# A minibinder against a euryarchaeal carbonic anhydrase

A tryptophan on one of the target's helices marked the site, with lysines, a proline and an isoleucine close by. The target was a carbonic anhydrase from Euryarchaeota, and the binder had 65 residues. All structures and binding outcomes here were computed, not measured.

Target sequence: MIDKFIEGNKRFIAEDFEQDKEHYDQLSQSQSPSVLWIGCSDSRVAPERVTGAKSGEIFVHRNIGNIVPVSDWNFATVLEYAIRHLKVDDIVVCGHSDCGAIKALSGKAGDDAYIPLWLDNAKPAMERAGEKPGTPEGEKEWRRKVEYENVRLQLEHLRVYPIVKWAEKMGKVELHGLYFDLETGDLSKIF

Starting design: SIAGVIRAFADYDRPFNRIFARYAAVDFNALSDDDAQRTFDEYMDNMKVARDQLQADLKRELGLN

Predicted starting complex, target first:
Amino acid sequence: MIDKFIEGNKRFIAEDFEQDKEHYDQLSQSQSPSVLWIGCSDSRVAPERVTGAKSGEIFVHRNIGNIVPVSDWNFATVLEYAIRHLKVDDIVVCGHSDCGAIKALSGKAGDDAYIPLWLDNAKPAMERAGEKPGTPEGEKEWRRKVEYENVRLQLEHLRVYPIVKWAEKMGKVELHGLYFDLETGDLSKIF
Amino acid sequence: SIAGVIRAFADYDRPFNRIFARYAAVDFNALSDDDAQRTFDEYMDNMKVARDQLQADLKRELGLN
């Protein structure tokens, strides 16, 4: 049903683009975001929407689990462009509640070829959260703890990259951990 | 060949991973600002050399000049 998104674009033109032409005229020539945002691909957590940011304010990378993979050239190009060319001031790792990646991490390995190895990038966060409780209520709180520790861990992974070590040392960037709560809509700074 | 292109891309990040590991081990916070900048410049030079070699290898596999 891709046609509904093409049709929806007409509403964007009428209600946003035409109402803010000066902004979009500037964007047609360049971008100057101040933030690199590393978030989850979860369809419920769109960075611009949950922050109220306009187009052009955030440079966005999303993947399963808001993970920073170590020594990954695909991710490394995002860092290089954000730091050296866009010269962002801040780098954010944003986790969220009810994260499918965290649920999968605590379950048994399935038949997927890539997902289990990808999620190994977050496995230490589960260990840091401690033992999984035996009750459903305790398990929900334990998963929230794993989600927080994963944000902390991915910030640690950012600091493994030489470009981030350099940029942070030279005062060019600051790193932040954020968390979005799907039950309340709250976006909070947790690191 | 298609097989050659696949091999080139499958190994594309290997020299980058070696350079990455070397400089990921450095504690930049223990360095002076000048030494940190010099270390980062060295890292970038090593990455550029590796990049140029990989691009040359890829051009040969694709039959490009």

The binder's two helices and connecting loop lay against target Trp166 and its neighbours, extending to target Ser71 and Trp73. Mutations were always made in the binder, and each variant was compared with the working design, the best so far.

## The second helix and its surroundings

M47Q replaced binder Met47, which had no steady contact with the target. It was a probable improvement in the predictions and became the working design. Gln47 made no steady contact either. On the first helix, however, Tyr12 now touched target Trp73 and Phe16 touched Ser71 and Asp72, while Asp13 left Trp73 and Phe20 left Val70. The gain may have come indirectly, from a small shift in seating.

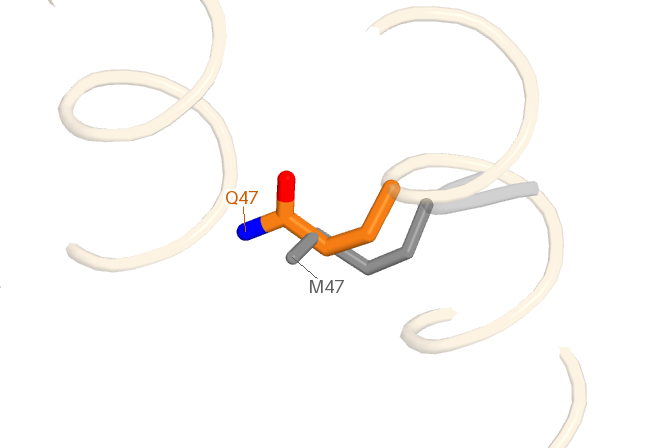
M47Q, with no target residue near enough to draw; close-ups show old side chains in gray, new ones in orange and target residues in blue. Only one of the repeated predictions is pictured each time, with dashes for its possible hydrogen bonds; the text follows the consensus of the predictions, so the two can differ.

Y12I and Q37W came together. Tyr12 had rested on target Trp73, and Gln37 had packed against and hydrogen-bonded to target Trp166. The predicted interface was likely worse than the working design's. Ile12 kept Trp73, and Trp37 touched Trp166, Met170 and Lys172 without the hydrogen bond. Phe20 regained Val70, but Phe16 lost Ser71 and Asp72. That loss may have mattered, though neither mutation could be blamed individually.

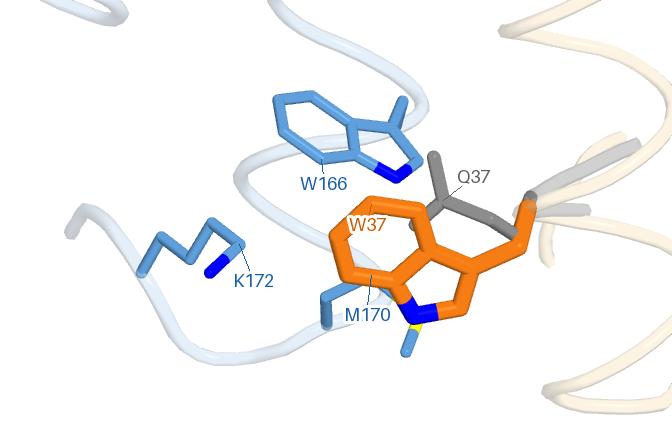
Q37W beside target Trp166, Met170 and Lys172.

Y12F and Q37E altered the same partners of target Trp73 and Trp166. This variant was predicted to bind about as well and was not kept. Phe12 stayed on Trp73, while Glu37 retained the hydrogen bond and added Met170; binder Met44 lost Arg84. Preserving the ring and the hydrogen-bond acceptor apparently sufficed.

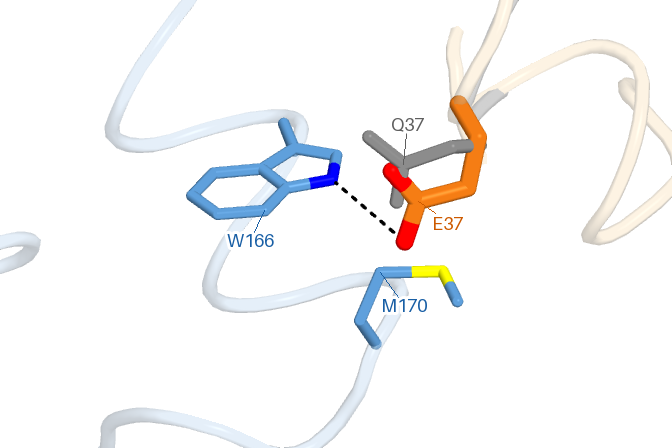
Q37E beside target Trp166 and Met170.

D33T replaced an aspartate that formed a salt bridge with target Lys169 and touched Met170. The modelled interface became neither stronger nor weaker. Thr33 kept only Met170, which Gln37 now also reached. The salt bridge seemed dispensable, as solvent-exposed ion pairs often are.

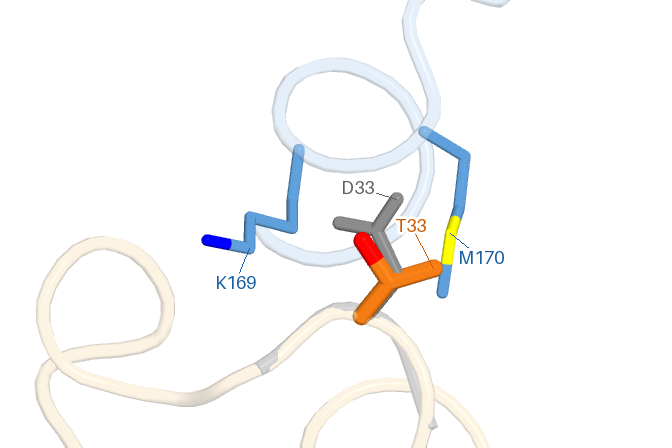
D33T beside target Lys169 and Met170.

## The serine contact on the first helix

N17S shortened Asn17, a hydrogen-bond partner of target Ser71. The prediction was a probable wash. Ser17 made the bond too, suggesting that either small polar side chain could serve.

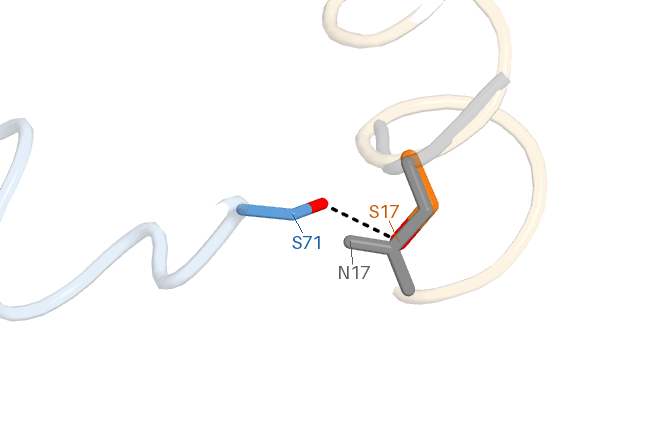
N17S beside target Ser71.

## Around target Trp166 and Pro162

A36D and F40L changed two residues of the second helix. Ala36 had lain against target Lys169, and Phe40 against Pro162, Ile163 and Trp166. The predicted interface was far worse than the working design's. Yet Asp36 added a salt bridge to Lys169, Leu40 kept the same partners, Phe28's backbone bonded to Lys169, and Met44 reached Glu80. The contacts did not explain the loss. Crowding a charge into alanine's space or filling the hydrophobic patch less well were both possible causes.

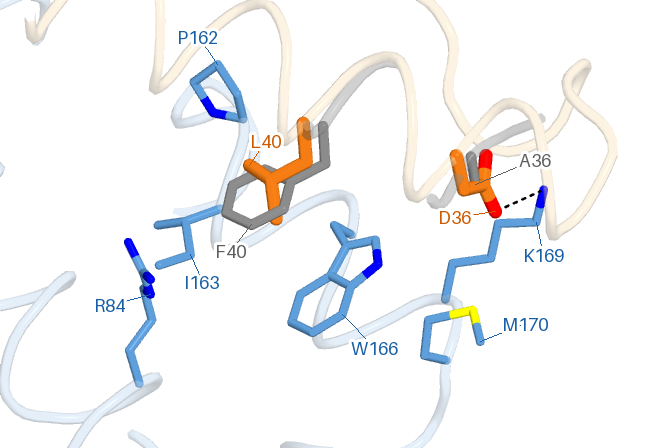
F40L and A36D among target Arg84, Pro162, Ile163, Trp166, Lys169 and Met170.

F28V shrank the loop residue that leaned on target Lys165 and Trp166. The variant was expected to bind about as well. Val28 touched only Lys165, so this position's contact with the tryptophan appeared optional.

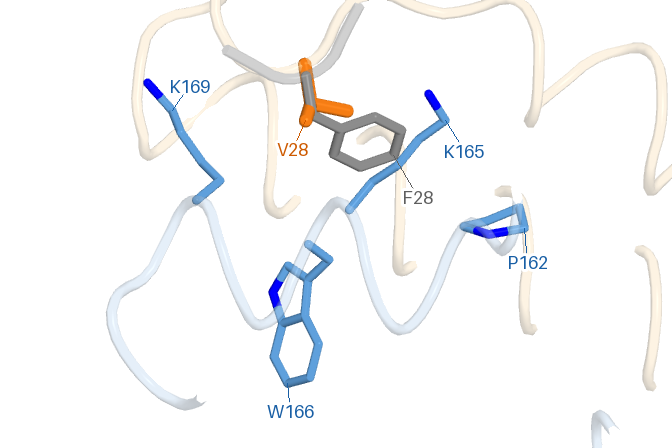
F28V near target Pro162, Lys165, Trp166 and Lys169.

F28D and Q37I replaced Phe28, which touched target Lys165 and Trp166, and Gln37, the hydrogen-bond partner of Trp166. The modelled interface became much weaker. Asp28 formed a salt bridge with Lys165, Tyr23 gained a backbone hydrogen bond to that lysine, and Ile37 touched only Met170. Both mutated positions had left Trp166. Uncovering it from both sides, or placing a charge where a ring had packed, may have outweighed the new polar contacts.

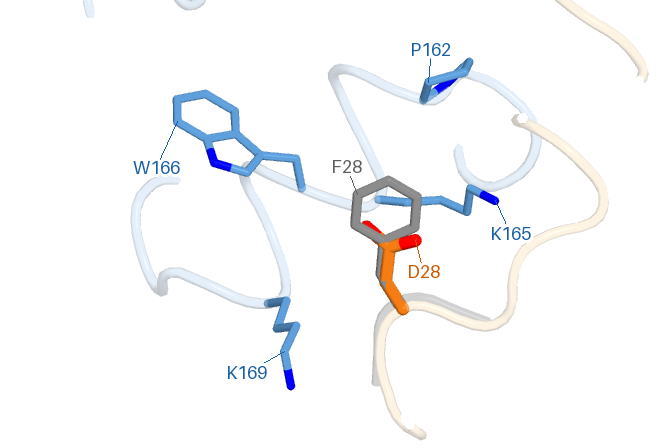
F28D near target Pro162, Lys165, Trp166 and Lys169.

F40M exchanged the ring lying on target Pro162, Ile163 and Trp166 for a flexible chain. It came out as a probable wash in the predictions. Met40 held Ile163 and Trp166 but not Pro162, and Val26 lost its backbone bond to Lys165. A long nonpolar side chain seemed an adequate substitute, leaving open whether leucine's branched shape or Asp36 had hurt the earlier pair.

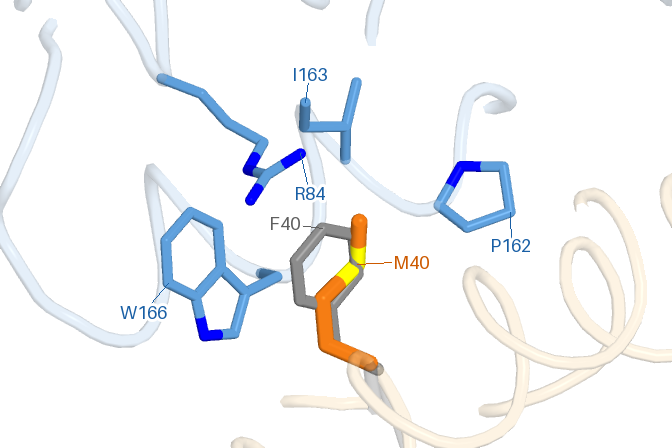
F40M among target Arg84, Pro162, Ile163 and Trp166.

N29R and Y43K replaced loop residue Asn29, which only grazed target Lys169, and Tyr43, which rested on Pro162. The computed result was far worse than the working design's. No reliable pose emerged, so new contacts could not be assigned. Added positive charge near the target's lysines, or loss of a ring against the proline, could have been responsible.

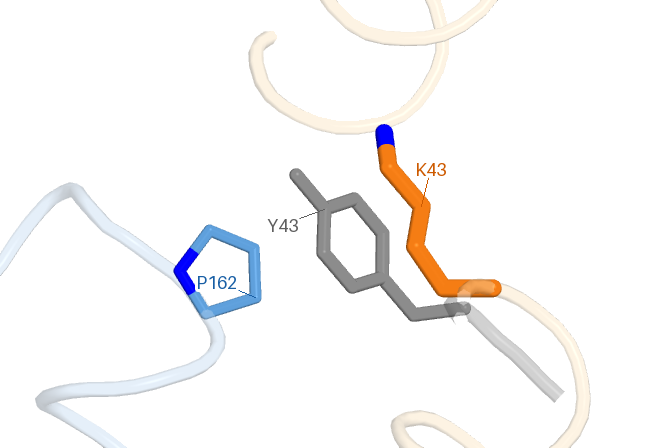
Y43K near target Pro162, with the variant laid onto the earlier design's pose.

Y23K and D33E changed Tyr23, another ring on target Pro162, and Asp33, which paired with Lys169 and touched Met170. The variant was predicted to bind much worse. Lys23 still reached Pro162, and Glu33 kept Met170 without the salt bridge. Since D33T had lost that bridge harmlessly, suspicion fell on Y23K, although it was never tried alone. Aromatic faces generally pack well against proline rings.

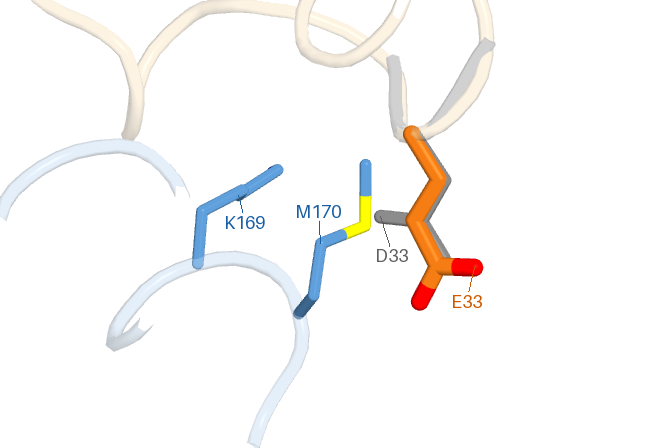
D33E beside target Lys169 and Met170.

Q37Y put a ring in place of the glutamine bonded to target Trp166. The modelled interface became neither stronger nor weaker. Tyr37 packed against Trp166 and Met170 with no hydrogen bond, suggesting that packing could stand in for it. This also made Y12I somewhat more suspect in the earlier pairing with Q37W.

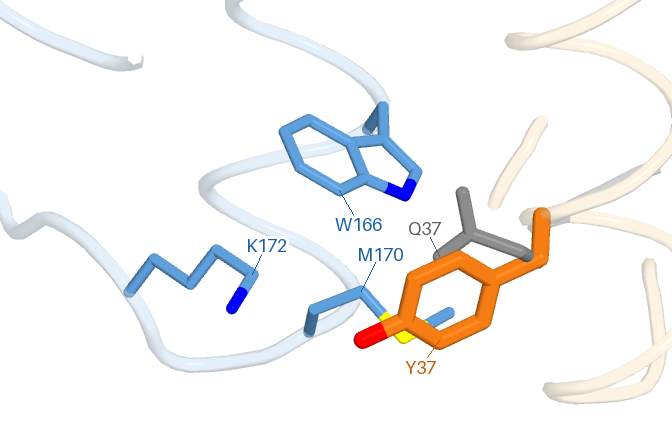
Q37Y beside target Trp166, Met170 and Lys172.

F40R introduced a charge where Phe40 had covered target Pro162, Ile163 and Trp166. The prediction was a large impairment. Arg40 retained only Trp166 and sat close to the target's positively charged Arg84, while Met44 moved from Arg84 to Glu80. Repulsion and lost hydrophobic packing probably both contributed.

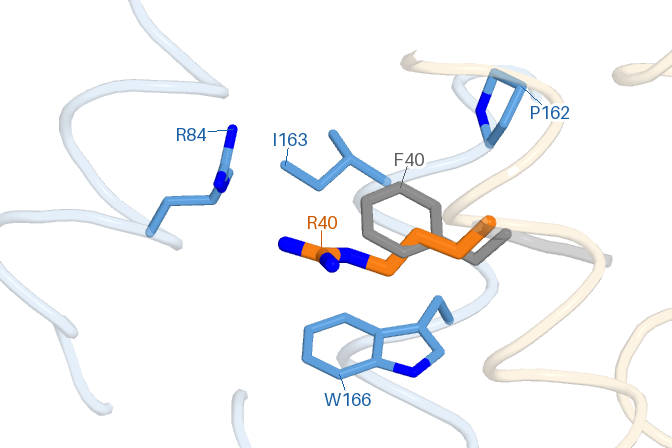
F40R among target Arg84, Pro162, Ile163 and Trp166.

F28M again replaced the loop ring on target Lys165 and Trp166. The predicted interface was likely equal to the working design's. Met28 kept both partners. Together with F28V, this suggested that nonpolar side chains of several sizes suited the position.

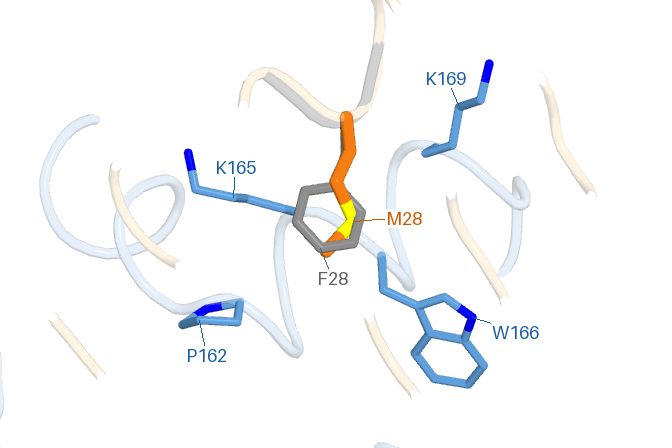
F28M near target Pro162, Lys165, Trp166 and Lys169.

## The first helix and outlying positions

F16M replaced a ring that touched target Ser71, Asp72 and Trp73. The variant was predicted to bind worse, and the working design still carried only M47Q. Met16 made no steady contact. A broad, rigid ring apparently spanned this stretch of target loop and helix in a way that a flexible chain could not.

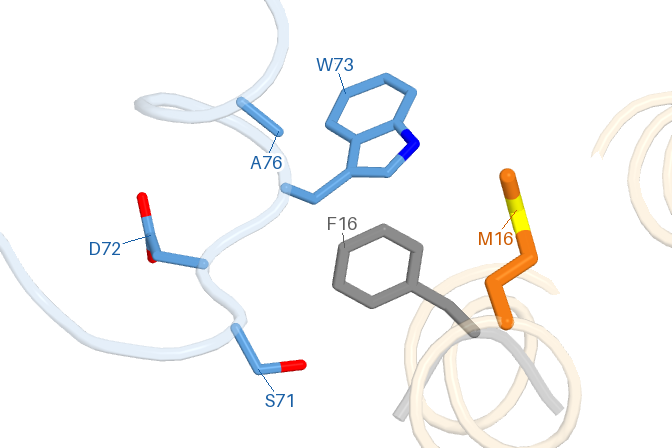
F16M near target Ser71, Asp72, Trp73 and Ala76.

P15D and R38A changed Pro15 in the first helix and Arg38 in the second, neither in steady contact with the target. The modelled interface became stronger, and both mutations entered the working design. Neither new residue made steady contact, and Met44 lost target Arg84, so contacts did not explain the gain. Removing a proline may have steadied the helix, or a more negative binder may have suited the site's lysines; the two mutations were not separated.

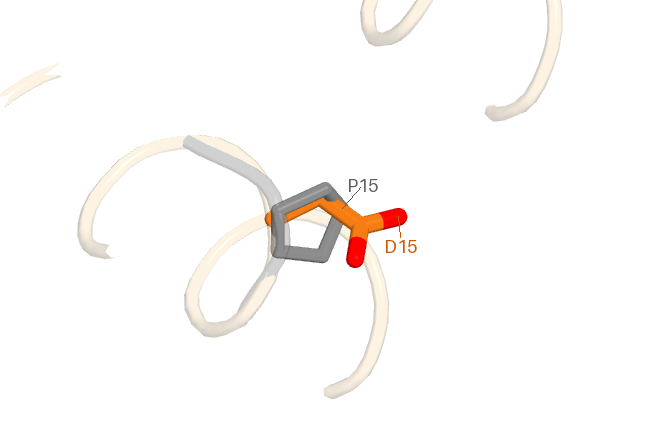
P15D, with no target residue near enough to draw.

## What the target wants

The best design carried P15D, R38A and M47Q. It had a confidently modelled interface and was predicted to bind better than the start.

Final design: SIAGVIRAFADYDRDFNRIFARYAAVDFNALSDDDAQATFDEYMDNQKVARDQLQADLKRELGLN

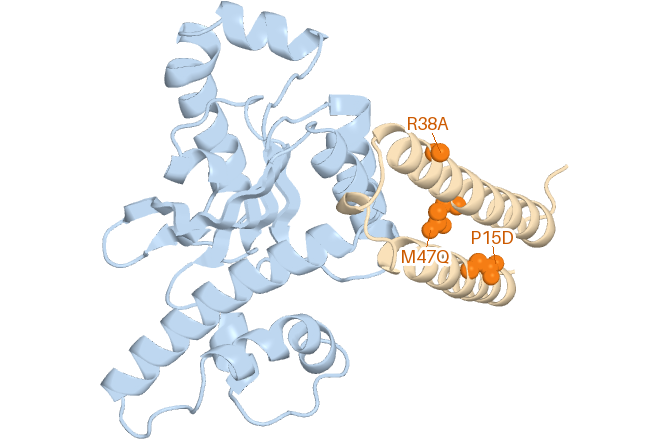
The final complex, with the target in pale blue, the binder in pale orange and side chains that differ from the start as orange spheres.

The predictions favored nonpolar cover over two patches. At target Ser71 to Ala76, binder position 16 did better with phenylalanine than methionine, flanked by aromatic residues at 9 and 12 on Trp73 and a small hydrogen-bonding residue at 17. At target Pro162, Ile163 and Trp166, position 40 needed a large nonpolar side chain, phenylalanine or methionine. Phe20, Tyr23 and Tyr43 surrounded the proline, though Phe20 was never varied and the tyrosines changed only in pairs with other positions.

The edges were more forgiving. Position 28 accepted phenylalanine, valine or methionine, position 33 aspartate or threonine, and position 37 glutamine, glutamate or tyrosine, each of which stayed on target Trp166.

The predictions argued against arginine at 40 and, less certainly, against lysine at 23 or 43 and aspartate at 28 or 36. New salt bridges to the target's lysines did not rescue the variants that formed them. They favored keeping the contact residues intact while exploring positions outside the interface, where every retained mutation lay.